# Antibody variants against TnpB

The target is the IS66 family insertion sequence element accessory protein TnpB.

Target sequence: MLRPSNEVQVFLYVQPVDMRKSIDGLSALVEQEMALSPSMAALFVFCNRGRDKIKLLCWERNGFIVWYKRLEKQRFRWPSSHETLSLTGQELNWLLDGFDLFNNQPHSRVYFESVT

Starting antibody Fv, numbered sequentially along each chain: VH: QVQLVQSGAEVKKPGSSVKVSCKASGGNFSKYSIHWVRQAPGQGLEWMGIIVISKDKAYYNQRFKGRVTITADESTSTAYMELSSLRSEDTAVYYCARGENPLSEDDEMDVWGQGTLVTVSS VL: DIVMTQTPLSLSVTPGQPASISCRSSQSLQDSFGDDWLHWYLQKPGQSPQLLIYEVSHRESGVPDRFSGSGSGTDFTLKISRVEAEDVGVYYCMQDTKRPLTFGQGTKLEIK

All structures and binding outcomes here are computational predictions, and none has been measured.

## The light-chain loops and heavy CDR-H3

Problem: Light Asp35 forms a salt bridge with target Arg70, hydrogen-bonds to Tyr68 and rests against Lys53. Light Tyr54 lies on target Arg49 and Gly50. What does light Asp35Ile + Tyr54Trp do?

Solution: This variant is a poorer predicted binder than the start. It cannot be placed reliably on the target, so its contacts offer no explanation. Lost charge or added bulk could be responsible.

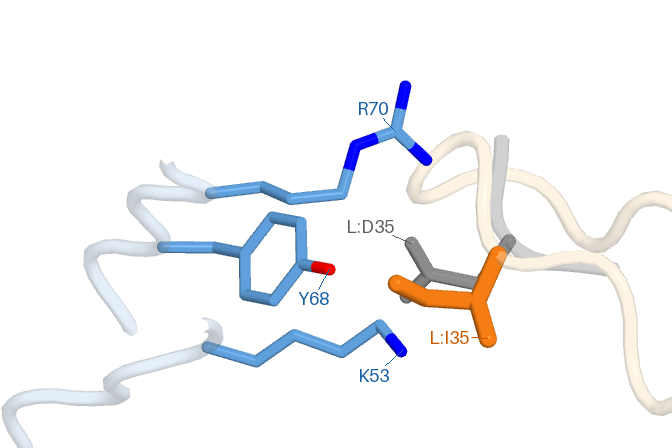
Light Asp35Ile is overlaid on the starting pose, with the old side chain gray, the new one orange, and target Lys53, Tyr68 and Arg70 blue. Throughout, dashed lines are the polar contacts of just the one model drawn; some don't hold up in repeat predictions, and the text doesn't count them.

Problem: Heavy Asn101 touches target Asp18, while light Phe33 lies against target Lys55 and Tyr68. How does heavy Asn101Val + light Phe33Glu fare?

Solution: It is a far better predicted binder and becomes the best design so far. Valine fits against target Pro16, Val17, Asp18 and Arg49, while glutamate keeps the Tyr68 contact and pairs with Lys55. Broader packing and complementary charge may both help, but their shares cannot be separated.

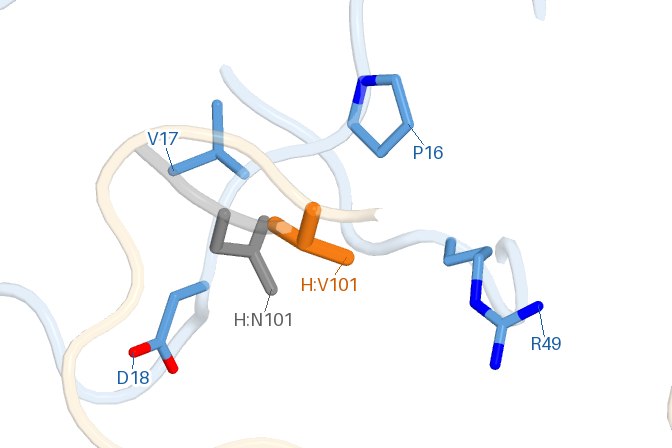
Heavy Asn101Val is shown with target Pro16, Val17, Asp18 and Arg49.

Problem: Light Asp35 in CDR-L1 now pairs with both target Lys53 and Arg70 and still bonds to Tyr68. What follows from light Asp35Val alone?

Solution: The result is a poorer predicted binder. Valine touches target Lys53 but makes neither the salt bridges nor the hydrogen bond, suggesting that this basic patch favors a carboxylate.

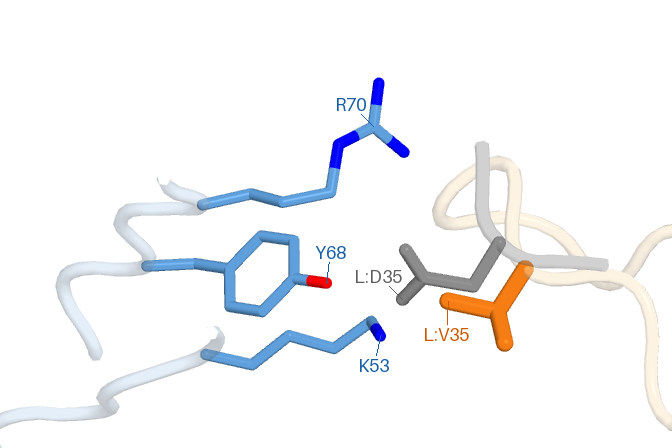
Light Asp35Val is shown with target Lys53, Tyr68 and Arg70.

Problem: Light His58 touches target Gly50 and hydrogen-bonds to Asp52 and Arg75. What if it changes along with the salt-bridging light Asp35, in light Asp35Asn + His58Phe?

Solution: The pair gives a poorer predicted binder. Asparagine keeps the bond to target Tyr68 but loses both salt bridges. Phenylalanine keeps histidine's neighbors without its hydrogen bonds. Either polar loss could matter.

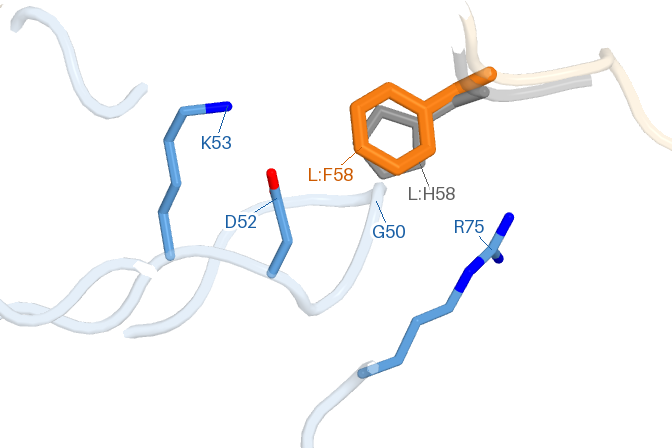
Light His58Phe is shown with target Gly50, Asp52, Lys53 and Arg75.

## Around target Arg49

Problem: Light Asp31 only grazes target Arg20, whereas light Tyr54 in CDR-L2 covers target Arg49 and Gly50. What is the effect of light Asp31Thr + Tyr54Ala?

Solution: The variant is a poorer predicted binder. Neither new residue holds a steady contact, and target Arg49 loses its packing with heavy Val101 and its salt bridge to heavy Glu108. The ring may help position that arginine.

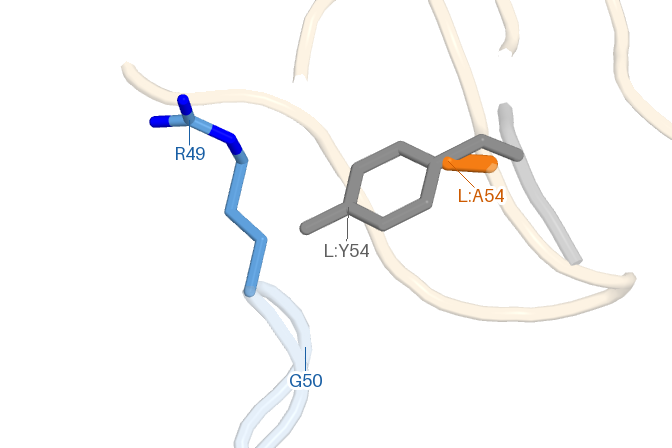
Light Tyr54Ala is shown with target Arg49 and Gly50.

Problem: Light Glu60, in the framework, forms a salt bridge with the same target Arg49 that light Tyr54 covers. How does light Tyr54Gly + Glu60Val compare?

Solution: It is a poorer predicted binder than the best design so far. Both positions lose steady contact with the target. Arg49 probably misses the ring, the opposite charge or both.

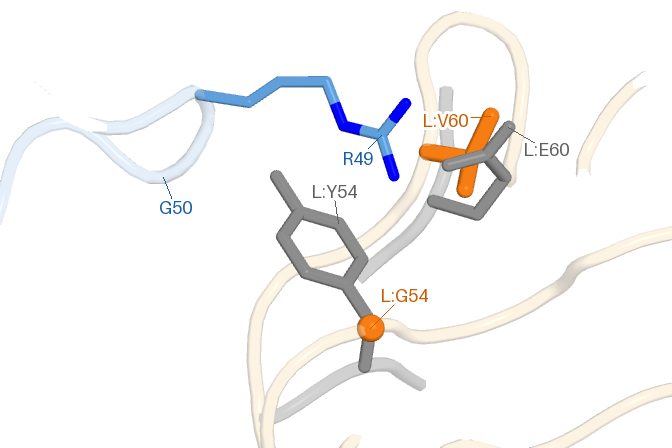
Light Tyr54Gly + Glu60Val is shown with target Arg49 and Gly50.

Problem: Heavy Val101 sits against target Pro16, Val17, Asp18 and Arg49, the partner of light Glu60. What happens with heavy Val101Asp + light Glu60Leu?

Solution: A poorer predicted binder results. Aspartate finds no lasting contact, and leucine merely brushes target Arg49. An acid may be unwelcome beside target Asp18, although the lost salt bridge could also explain the outcome.

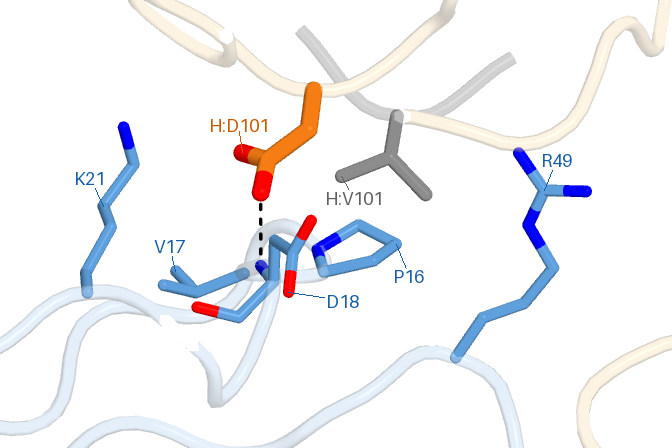
Heavy Val101Asp is shown with target Pro16, Val17, Asp18, Lys21 and Arg49.

## The CDR3 loops near target Asp18 to Lys21

Problem: Heavy Asp106 makes only glancing contact with target Asp18 and Arg20. Does heavy Asp106Asn change anything?

Solution: Predicted binding is about the same, and the substitution is not kept. Asparagine skims the same two residues, so the charge seems to matter little in this setting.

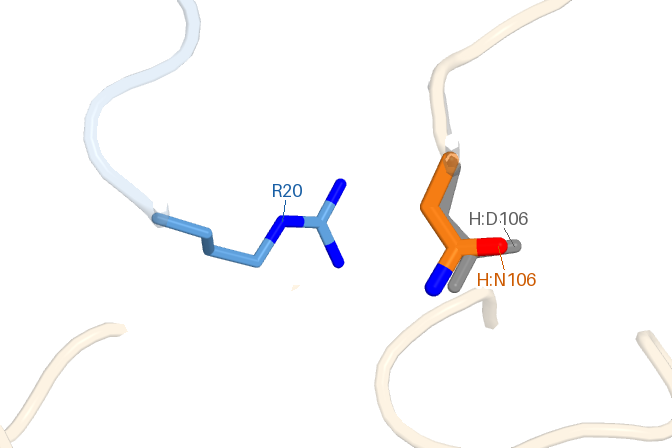
Heavy Asp106Asn is shown with target Arg20.

Problem: Heavy Leu103 makes a backbone hydrogen bond with target Lys21 and leans on Glu33 in a target helix. What does heavy Leu103Tyr do?

Solution: It is a comparable predicted binder, so leucine stays. Tyrosine preserves both contacts, reaches target Leu29 and adds a hydrogen bond to Glu33. The contacts do not explain why these additions bring no gain.

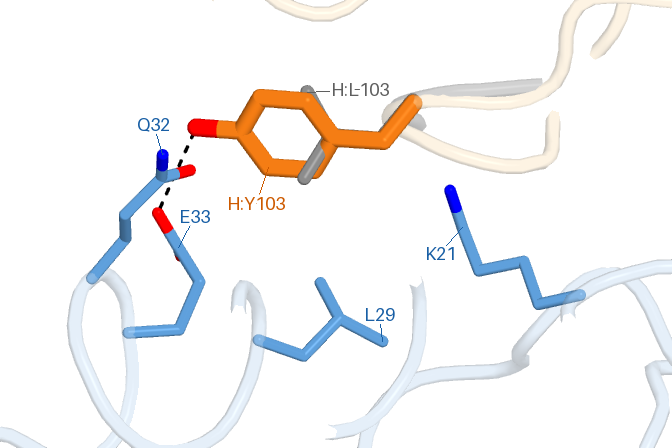
Heavy Leu103Tyr is shown with target Lys21, Leu29, Gln32 and Glu33.

Problem: Light Asp96 in CDR-L3 holds target Arg20 through a salt bridge and a backbone hydrogen bond, and light Tyr54 covers target Arg49 and Gly50. How does light Tyr54Gln + Asp96Gln fare?

Solution: This combination is a poorer predicted binder. Light Gln54 hardly reaches the ring's former partners, and light Gln96 retains only the backbone bond. Glutamine plausibly substitutes poorly for the flat ring, the charge or both.

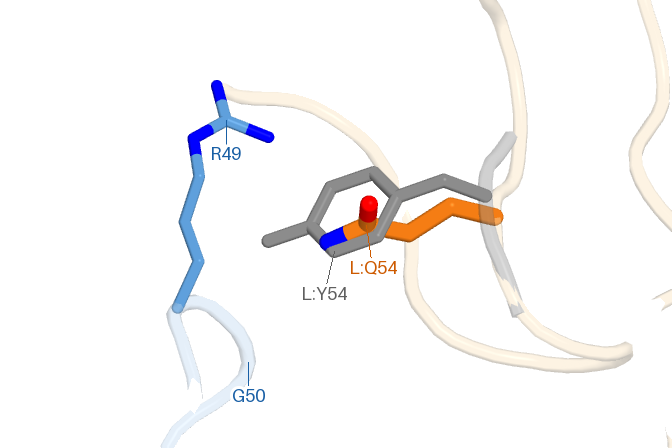
Light Tyr54Gln is shown with target Arg49 and Gly50.

Problem: Heavy Leu103 engages target Lys21 and Glu33, while light Thr97 just brushes target Arg20. What comes of heavy Leu103Thr + light Thr97Asp?

Solution: Together they make a poorer predicted binder. Heavy Thr103 loses the backbone bond and only skims target Lys21, Leu29 and Glu33. Light Asp97 gains no salt bridge. Heavy Val101 and Ser104 also lose packing, so the short, branched threonine may unsettle CDR-H3, though its effect is not isolated.

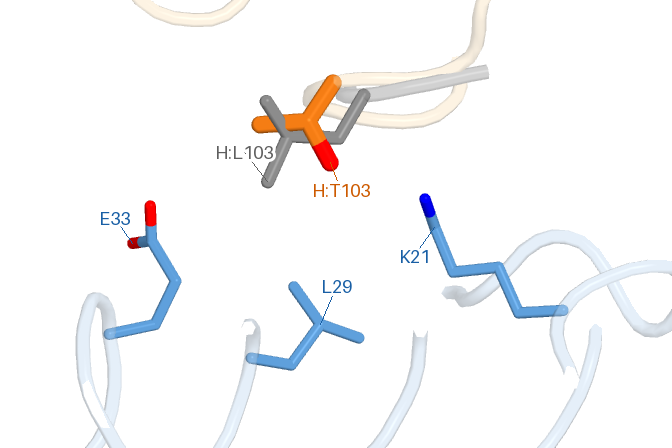
Heavy Leu103Thr is shown with target Lys21, Leu29 and Glu33.

Problem: Heavy Val101 nestles against target Pro16, Val17, Asp18 and Arg49. What does heavy Val101Gly do on its own?

Solution: The glycine variant is a poorer predicted binder. The position loses steady contact, heavy Ser104 releases target Asp18, and heavy Leu103 leaves target Glu33, although heavy Pro102 now meets the helix. Valine probably supplies packing and steadies the loop.

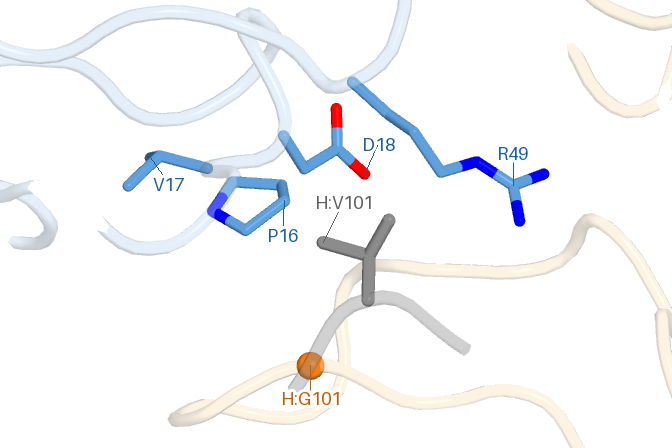
Heavy Val101Gly is shown with target Pro16, Val17, Asp18 and Arg49.

## The flanks of CDR-H3 and light CDR-L2

Problem: Heavy Asp107 has no consistent target contact in the best design so far. What is the effect of heavy Asp107Gly?

Solution: It yields a better predicted binder and is carried forward. Glycine makes no steady contact either, but neighboring heavy Asp106 now pairs with target Arg20. That aspartate also approaches the like-charged target Asp18, which heavy Val101 stops touching. The benefit is probably indirect, through a freer backbone or less negative charge on the loop.

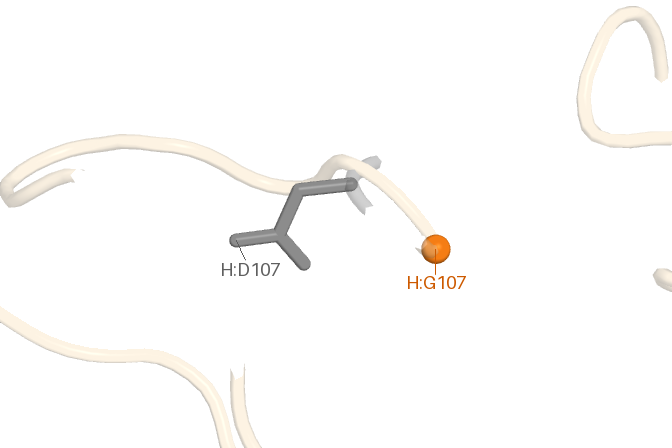
Heavy Asp107Gly is shown with no target residue near enough to draw.

Problem: Heavy Glu100 scarcely reaches target Arg49, while light Tyr54 rests on Arg49 and Gly50. How does heavy Glu100Ala + light Tyr54Phe compare?

Solution: The variant is a better predicted binder, and both substitutions stay. Phenylalanine keeps the ring contacts, and heavy Ala100 and Glu108 now pack against target Arg49. Heavy Val101 regains target Asp18 but leaves Pro16 and Arg49. Trimming the side chains may let the arginine settle more snugly, though neither substitution can be credited alone.

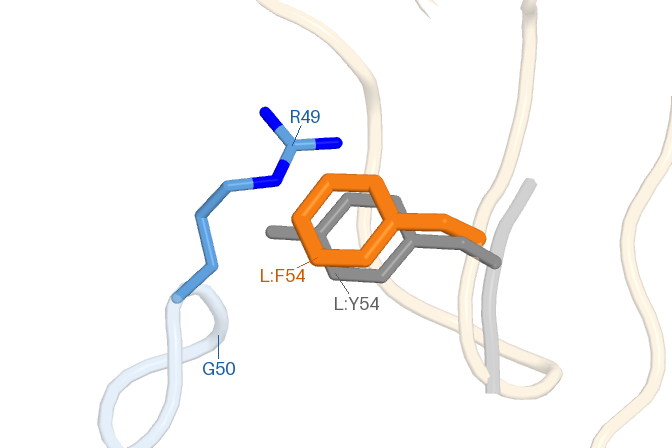
Light Tyr54Phe is shown with target Arg49 and Gly50.

## The whole interface

The best design overall carries heavy Glu100Ala + Asn101Val + Asp107Gly and light Phe33Glu + Tyr54Phe. It is a far better predicted binder than the start, with a confidently modelled interface.

Final sequence: VH: QVQLVQSGAEVKKPGSSVKVSCKASGGNFSKYSIHWVRQAPGQGLEWMGIIVISKDKAYYNQRFKGRVTITADESTSTAYMELSSLRSEDTAVYYCARGAVPLSEDGEMDVWGQGTLVTVSS VL: DIVMTQTPLSLSVTPGQPASISCRSSQSLQDSEGDDWLHWYLQKPGQSPQLLIFEVSHRESGVPDRFSGSGSGTDFTLKISRVEAEDVGVYYCMQDTKRPLTFGQGTKLEIK

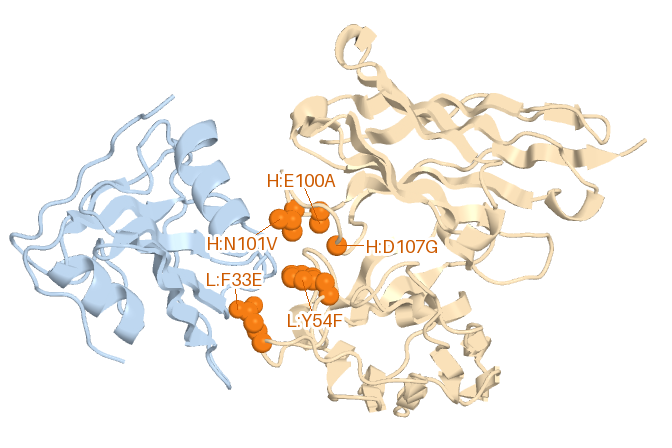
The final complex shows the target in pale blue and the binder in pale orange, with side chains that differ from the start as orange spheres.

The predictions favor acids facing the target's basic residues. The clearest case is light Asp35, beside target Lys53 and Arg70. Light Glu33, Glu60 and Asp96 pair with target Lys55, Arg49 and Arg20 respectively, although these positions change only alongside others. Around target Arg49 to Asp52, the favored design has an aromatic ring at light 54, a hydrogen-bonding histidine at light 58 and a small residue at heavy 100.

In CDR-H3, the predictions favor a compact hydrophobic valine at heavy 101 and glycine at heavy 107, and accept leucine or tyrosine at heavy 103. They argue against neutralizing the light chain's paired acids, removing the ring at light 54, or placing glycine or aspartate at heavy 101.